Student: The surface this antibody Fv covers is a stretch of strands and loops, partly hydrophobic and partly acidic, on the molybdopterin synthase sulfur carrier subunit from Agaricomycotina.

The target sequence is: MALSQSITILYFAAASTSTGLTTETVPIPESGSLPLNDLPKILISRHPNASGLNDILESSQWSIDAEMVEEPERVVLKGGEEVAVICPVSGG

The starting binder is: VH: QVQLQQPGAELVKPGASVKLSCKASGYTFTIFIMNWVKQRPGQGLEWIGNIFLGVGRAHYNEKFKNKATLTVDTSSSTAYMQLSSLTSDDSAVYYCANRGRSESYWGQGTLVTVSA VL: DIVMTQAAPSVPVTPGESVSISCRSSKSVVGSDGKTRLYWFLQRPGQSPQLLIYRASNRASGVPDRFSGSGSGTAFTLRISRVEAEDVGVYYCLQSDKGLSTFGAGTKLELK

Predicted complex (target, then binder):
Amino acid sequence: MALSQSITILYFAAASTSTGLTTETVPIPESGSLPLNDLPKILISRHPNASGLNDILESSQWSIDAEMVEEPERVVLKGGEEVAVICPVSGG
Amino acid sequence: QVQLQQPGAELVKPGASVKLSCKASGYTFTIFIMNWVKQRPGQGLEWIGNIFLGVGRAHYNEKFKNKATLTVDTSSSTAYMQLSSLTSDDSAVYYCANRGRSESYWGQGTLVTVSA
Amino acid sequence: DIVMTQAAPSVPVTPGESVSISCRSSKSVVGSDGKTRLYWFLQRPGQSPQLLIYRASNRASGVPDRFSGSGSGTAFTLRISRVEAEDVGVYYCLQSDKGLSTFGAGTKLELK
């Protein structure tokens, strides 16, 4: 049964440098949902050698399916989403 | 302060390819993705696709999957769209655009004219 | 694929009147964040499009309060109260659910 039971992560800037990846696929828990606020812990556990990843994720914003997230605490992922880690960039 | 710079015009022959540029400057959070939009003379807007500037991942309107190729040069903050196998149907203005949370930024458009 | 339908290709209006422009989607356009991914743009003659309304009902920065958006599910409305000459142009709805976007065909607002 190949269902949409995963999400795609896009790593920008410092997040890409820290993980060594531009993308990865992360499975959704068997419960069928993943609160966005639980995602950072999952990403950190998948990359134990990624120096500074926790701090990077804490200071980053999120995008879901090409739209910036305003209220991360209200977001629940169901599978099939494309989630971007948007690191802050100041100035031009 | 966000600016998207596009060349004004391109004149090309049928069957050729053209690579359109869109240089982004002056921004922080909303320059993470670039959209491309087609508008034929006197007609409406058509979304072609988008590309994430930091990672080069692109998504396409199915209509344009065999026509357009989106790429990015992250070192110069420039997005590109290559249009292949040009026909008169490809004659149009092509916009690049970025949308923030409550704002939008559009280039001035590049007029592509395909002339035999 | 999501189809966006703007049934009226043009709407004539007298300055000072109010007008509504309709847009329908073939499917729900609510994202994983519970937000409706529906946007309204105005393209004035000779200009690039500009954002008027984001997420169905929120005015973009600098947009006058005579513009308002409403709707949910698959039916959406842009309302313009007290139409002014500068409101002339073509109005497009756009959906952007699941990272893919689709414009409606546009509704041209014309002064009588």

Tutor: The structures and binding effects we discuss, however plausible, are computed rather than measured. H: and L: mark the binder's heavy and light chains, each numbered sequentially; unprefixed residues are the target's. Each variant is built on the reference, the best design so far.

Student: With H:Y27F, H:T28L, H:R57Y and L:Y54H, does the binder hold the target more tightly than the starting reference?

Tutor: No, predicted binding is weaker. In CDR-H2, H:Y57 reaches F12 and keeps contact with L10, but a hydrogen bond replaces the salt bridge to E82. H:L28 rests on V89 as threonine did, and neither H:F27 nor L:H54 makes steady contact. No single mutation can be blamed.

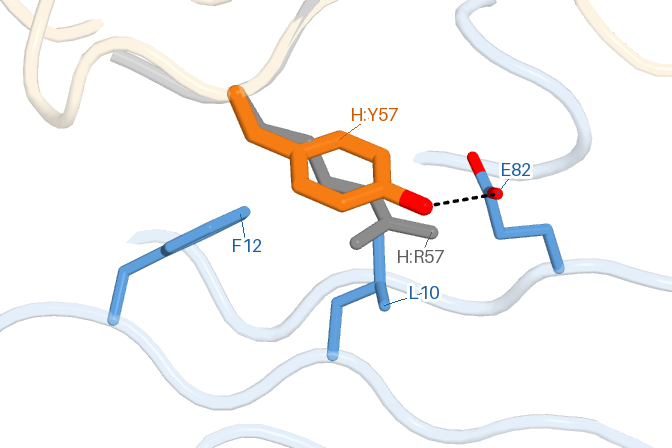
H:R57Y near L10, F12 and E82, with the old binder laid onto the new pose, the old side chain gray, the new one orange and target residues blue. Only one of the repeated predictions is pictured each time, with dashes for its possible hydrogen bonds; the discussion ignores those that don't recur across predictions.

Student: What affinity change is expected for H:F52Y with H:R101Y?

Tutor: An increase, so this becomes the reference. H:Y52, in CDR-H2, keeps phenylalanine's packing on L10, F12 and A66 and adds hydrogen bonds to E82 and the A66 backbone. In CDR-H3, H:Y101 lies across E67, M68 and E70, where arginine packed only on E70. Tyrosine's ring and hydroxyl plausibly suit such mixed surfaces, though the mutations share the credit.

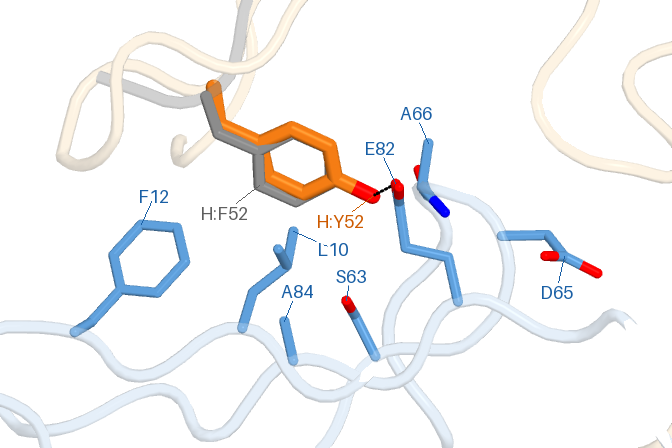
H:F52Y among L10, F12, A66 and E82.

Student: Is the binder worse after H:F29S, H:G54K, H:R57Y and L:K98G?

Tutor: Yes, it is predicted to bind worse. H:F29, in CDR-H1, lies against Q61, I86, C87 and P88, and the small serine gives all that up. H:Y57 loses the E82 salt bridge, H:K54 gains V89, and L:G98 only grazes D65, like the lysine. The lost aromatic packing is one plausible cost.

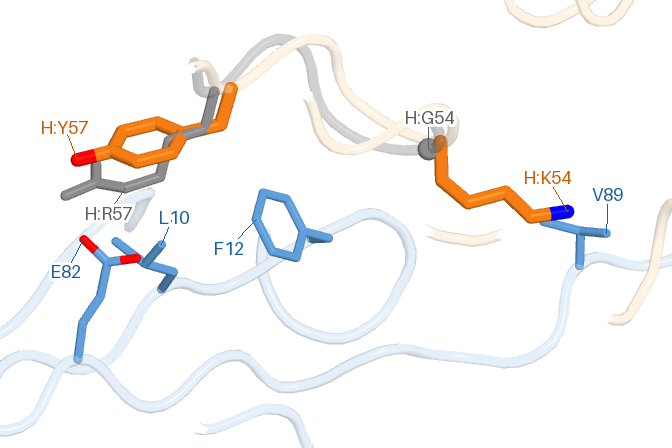
H:R57Y and H:G54K near L10, F12, E82 and V89, with the old binder laid onto the new pose.

Student: True or false: H:F32E, H:Y52D, H:R99H and L:G99P together change binding very little.

Tutor: False; predicted binding deteriorates sharply, and no reliable pose emerges. In the reference, H:F32 packs on a patch including M68 and I86, H:Y52 touches L10 and F12, H:R99 pairs with E67, and L:G99 bonds backbone to backbone with D65. Acids probably fit poorly on hydrophobic patches beside other acids, and proline lacks a backbone NH, but these are inferences.

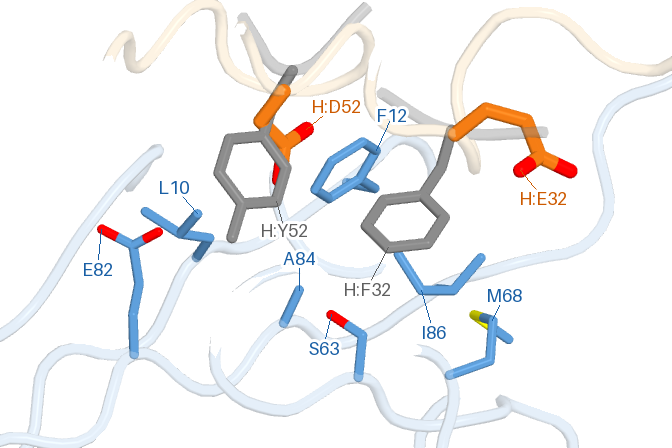
H:Y52D and H:F32E near F12, M68, E82 and I86, with the variant laid onto the earlier design's pose.

Student: Does combining H:F32N, H:Y52F, H:R57Y and H:Y101R improve affinity?

Tutor: No, computed affinity drops steeply. H:N32 leaves the M68 and I86 patch, H:F52 lacks the tyrosine's hydrogen bonds, and H:Y57 no longer engages E82. H:R101 forms a salt bridge with E70 but gives up E67 and M68, so the new charge pair comes amid widespread losses.

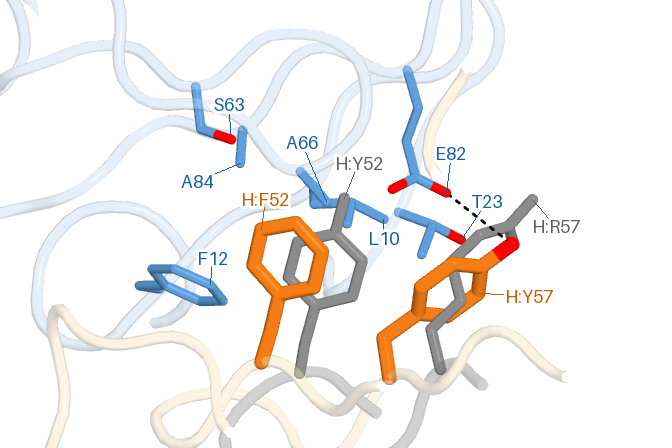
H:Y52F and H:R57Y near L10, A66, E82 and A84.

Student: Should the variant with H:F32M, H:G54L, H:V55L and L:S32R be considered a downgrade?

Tutor: Yes, a large predicted downgrade. Both leucines find hydrophobic partners, including F12, and L:R32 in CDR-L1 pairs with E81. However, H:M32 leaves M68 and I86 for F12 and V89, and L:R37 loses its bonds to the I64 and D65 backbone. Those shifts may outweigh the gains.

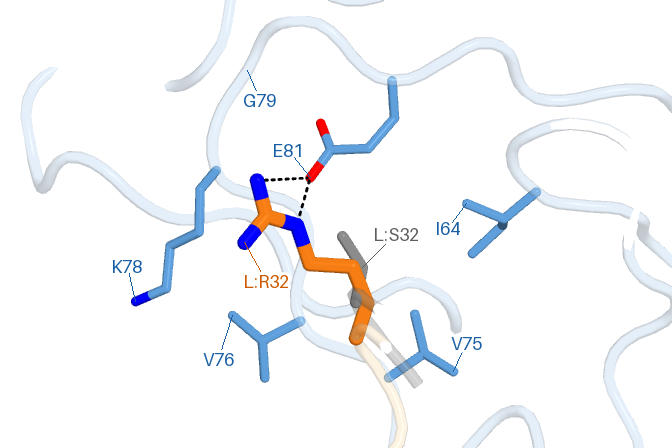
L:S32R near V76, K78 and E81.

Student: Does the variant carrying H:F32V, H:V55F, L:K35Y and L:Y39E bind more tightly than the reference?

Tutor: Yes, it is predicted to, and it becomes the reference. H:V32 touches less than phenylalanine but keeps M68 and I86. H:F55 covers L10 as well as F12. In CDR-L1, L:Y35 trades salt bridges with E70 and E71 for packing and hydrogen bonds with E71 and R74. L:E39 loses the tyrosine's bond to E67, and H:Y52 shifts from E82 to S63. The new rings are plausible contributors, though this variant cannot separate them.

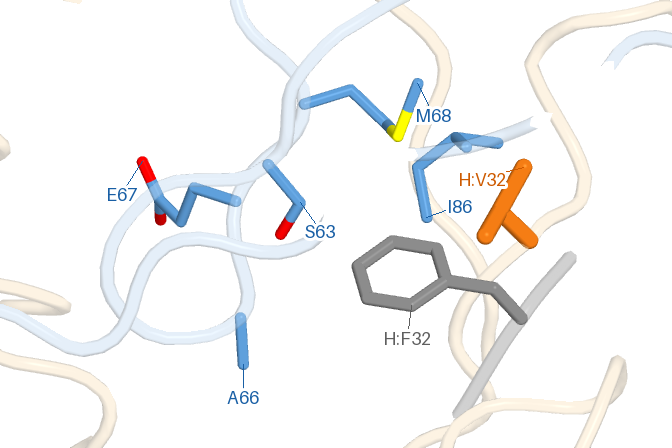
H:F32V beside A66, M68 and I86.

Student: What affinity change should we expect from H:I33R, H:N50M, H:Y52W and L:D33Q?

Tutor: A large predicted decrease. H:W52 packs on F12, A66 and A84 but loses the S63 hydrogen bond. H:R33 bonds to the A66 backbone while giving up isoleucine's packing on E67, and H:M50 remains marginal. L:Q33 leaves R74, and its neighbours lose bonds to E71, V76 and E81, suggesting that CDR-L1 is displaced.

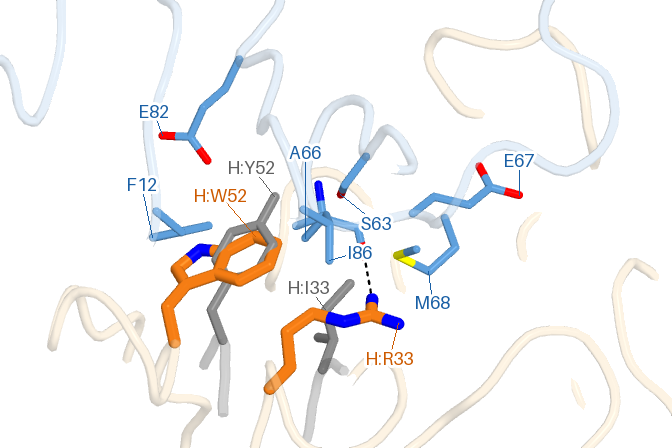
H:Y52W and H:I33R near F12, S63, A66 and E67.

Student: Is the binder worse with H:R57Y alone?

Tutor: No, it is predicted to bind about the same, and the reference stays. Tyrosine keeps L10 and replaces the E82 salt bridge with a hydrogen bond and packing. The charge seems dispensable here, which suggests looking to the accompanying mutations to explain the earlier declines.

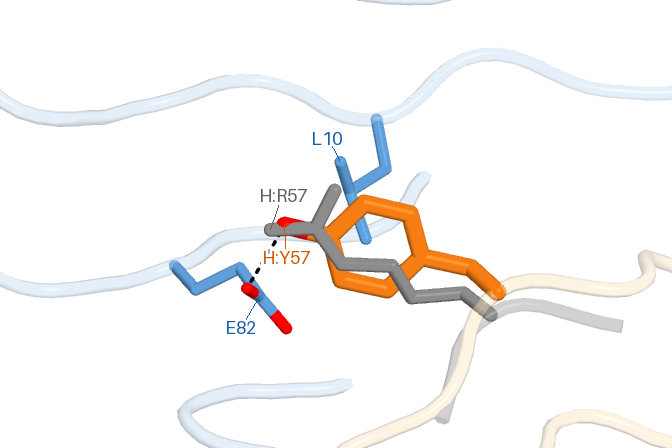
H:R57Y beside L10 and E82.

Student: True or false: H:F55E with H:Y101N leaves binding nearly unchanged.

Tutor: False; modelled binding deteriorates. H:E55 loses L10 and sets a charge against F12. H:N101 hydrogen-bonds to E70 but gives up packing on M68 and V69 and the bond to the V69 backbone. Both replace rings with polar groups that cover less hydrophobic surface, a likely cost.

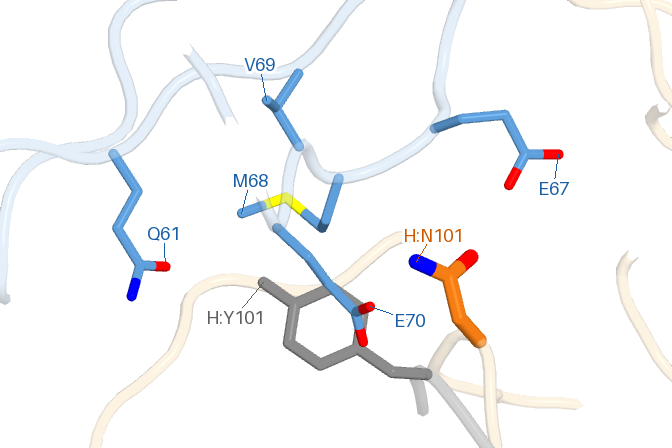
H:Y101N near M68, V69 and E70.

Student: Do H:F55V, H:R57Y, H:S104A and L:Y35K together improve affinity?

Tutor: No, predicted affinity falls a long way. H:V55 loses L10, while L:K35 regains salt bridges with E70 and E71 but lets go of R74. H:Y57 sits much as it does alone, and position H:104 has no steady contact either way. The two reversions are the likelier causes.

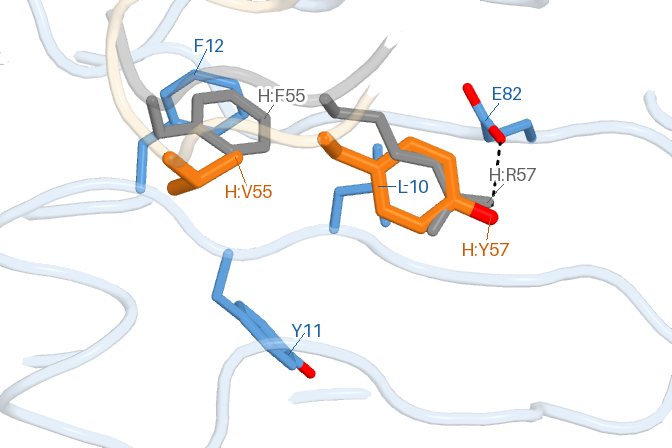
H:R57Y and H:F55V near L10, F12 and E82.

Student: Is L:S32Y a downgrade from the reference?

Tutor: No, essentially a lateral move in the predictions, so serine stays. Tyrosine keeps the backbone bond to V76, packs on I64 and V75, and hydrogen-bonds to E67 instead of E81. Meanwhile L:G99 loses its bond to D65, so gains and losses may cancel.

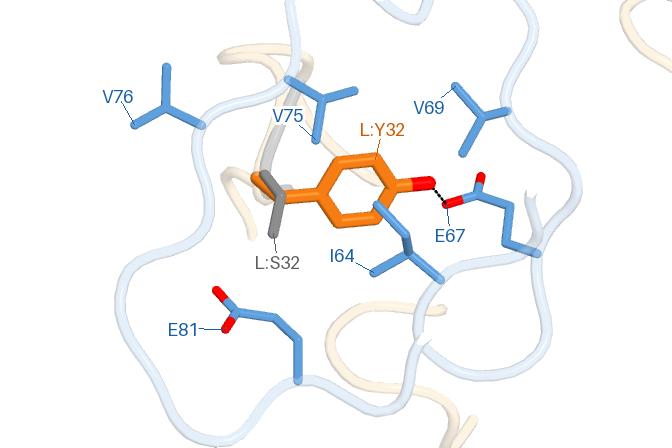
L:S32Y among I64, E67, V75, V76 and E81.

Student: With H:Y52F, H:Y101R, L:R55E and L:G99D, is binding tighter?

Tutor: No, it is predicted to be far weaker, with no trustworthy pose to inspect. The variant removes the hydroxyl that bonds to S63 and the ring lying on M68 and V69. It also puts acids where L:R55 pairs with E70 and L:G99 meets D65, which could cause repulsion.

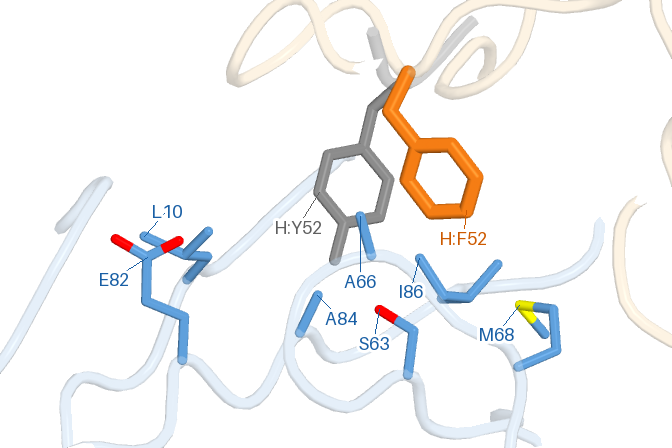
H:Y52F near S63, A84 and I86.

Student: What is the expected affinity change for L:S32G, L:Y35G, L:R55Y and L:G99S?

Tutor: A large decrease. L:G32 loses the bonds to V76 and E81, L:G35 abandons E71 and R74, and L:Y55 touches E70 without a salt bridge. H:Y52 also slips off S63 and I86. L:S99 adds contact with D65, apparently too little to offset the loosened light-chain grip.

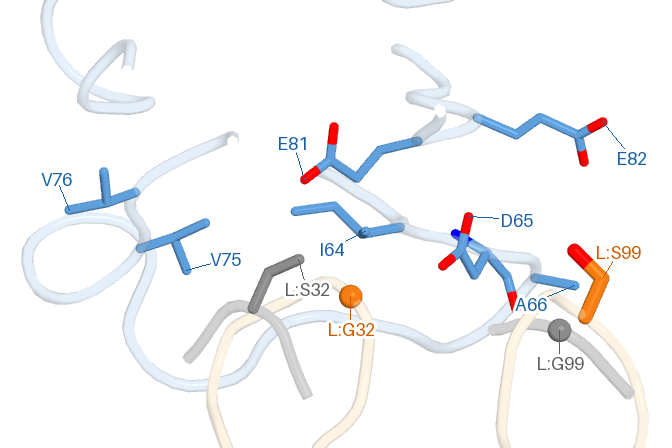
L:S32G and L:G99S near D65, V76 and E81.

Student: Does L:Y35N alone make a worse binder?

Tutor: Yes, it is predicted to bind worse. Tyrosine both packs on and hydrogen-bonds to E71 and R74, whereas asparagine makes no steady contact. Asparagine can form hydrogen bonds too, so it probably lacks the reach and broad face this site favors.

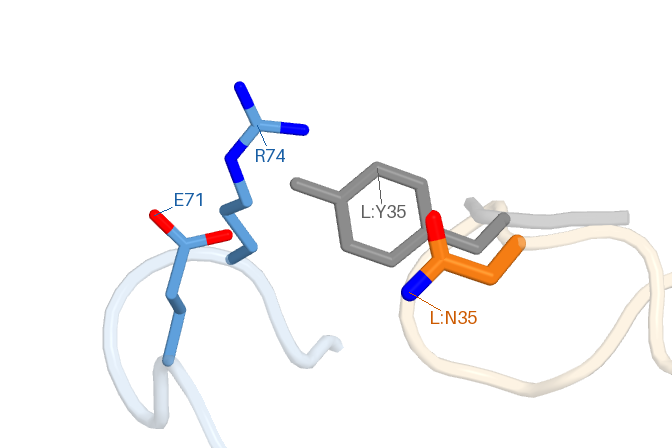
L:Y35N beside E71 and R74.

Student: True or false: H:G54L alone changes binding very little.

Tutor: False; predicted binding improves, and this becomes the reference. Glycine makes no steady contact, while leucine extends from CDR-H2 onto F12 and V89, plausibly burying their hydrophobic surface. H:Y52 also gains packing on A66, though L:D33 stops packing on R74. The same leucine appears in an earlier, much weaker variant, so a group's result can hide a useful mutation.

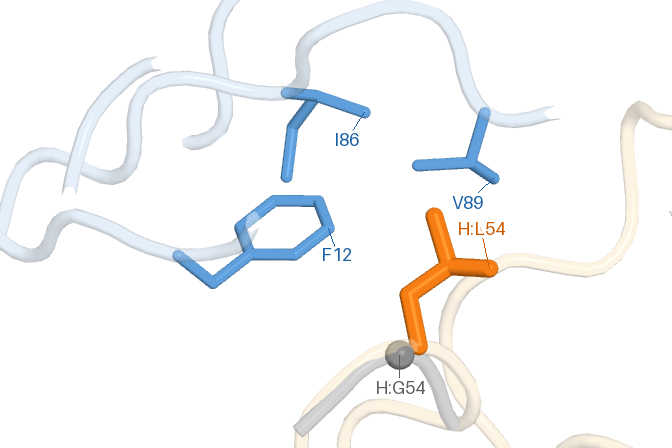
H:G54L near F12, I86 and V89.

Student: Which design is best overall?

Tutor: That one, carrying H:F32V, H:F52Y, H:G54L, H:V55F, H:R101Y, L:K35Y and L:Y39E. It is predicted to bind far better than the start, with a confidently modelled interface.

Its sequence is: VH: QVQLQQPGAELVKPGASVKLSCKASGYTFTIVIMNWVKQRPGQGLEWIGNIYLLFGRAHYNEKFKNKATLTVDTSSSTAYMQLSSLTSDDSAVYYCANRGYSESYWGQGTLVTVSA VL: DIVMTQAAPSVPVTPGESVSISCRSSKSVVGSDGYTRLEWFLQRPGQSPQLLIYRASNRASGVPDRFSGSGSGTAFTLRISRVEAEDVGVYYCLQSDKGLSTFGAGTKLELK

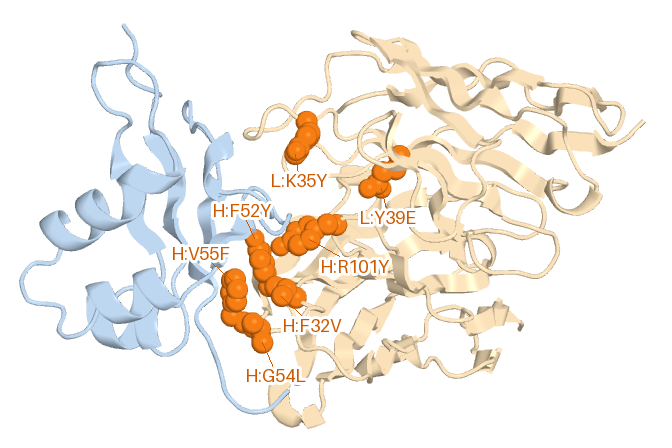
The whole final complex, with the target pale blue, the binder pale orange and side chains that differ from the start as orange spheres.

Student: What does this target want from a binder?

Tutor: The predictions favor hydrophobic cover for L10, F12 and V89, from H:L54 and H:F55, and a nonpolar H:32 against M68. They favor tyrosines where packing and hydrogen bonding go together: H:52 at S63 and A66, H:101 along M68 to E70, and L:35 at E71 and R74. Of these, only H:L54 and L:Y35 have support from single mutations.

The best design also meets the acidic loop with arginines, H:R99 and L:R37 at E67 and L:R55 at E70, and keeps L:G99 against the D65 backbone. H:57 accepts arginine or tyrosine, and L:32 serine or tyrosine. The predictions argue against shrinking L:Y35 and, less directly, against placing acids on the hydrophobic patches or opposite D65 and E70, or giving up a well-seated tyrosine to gain a salt bridge.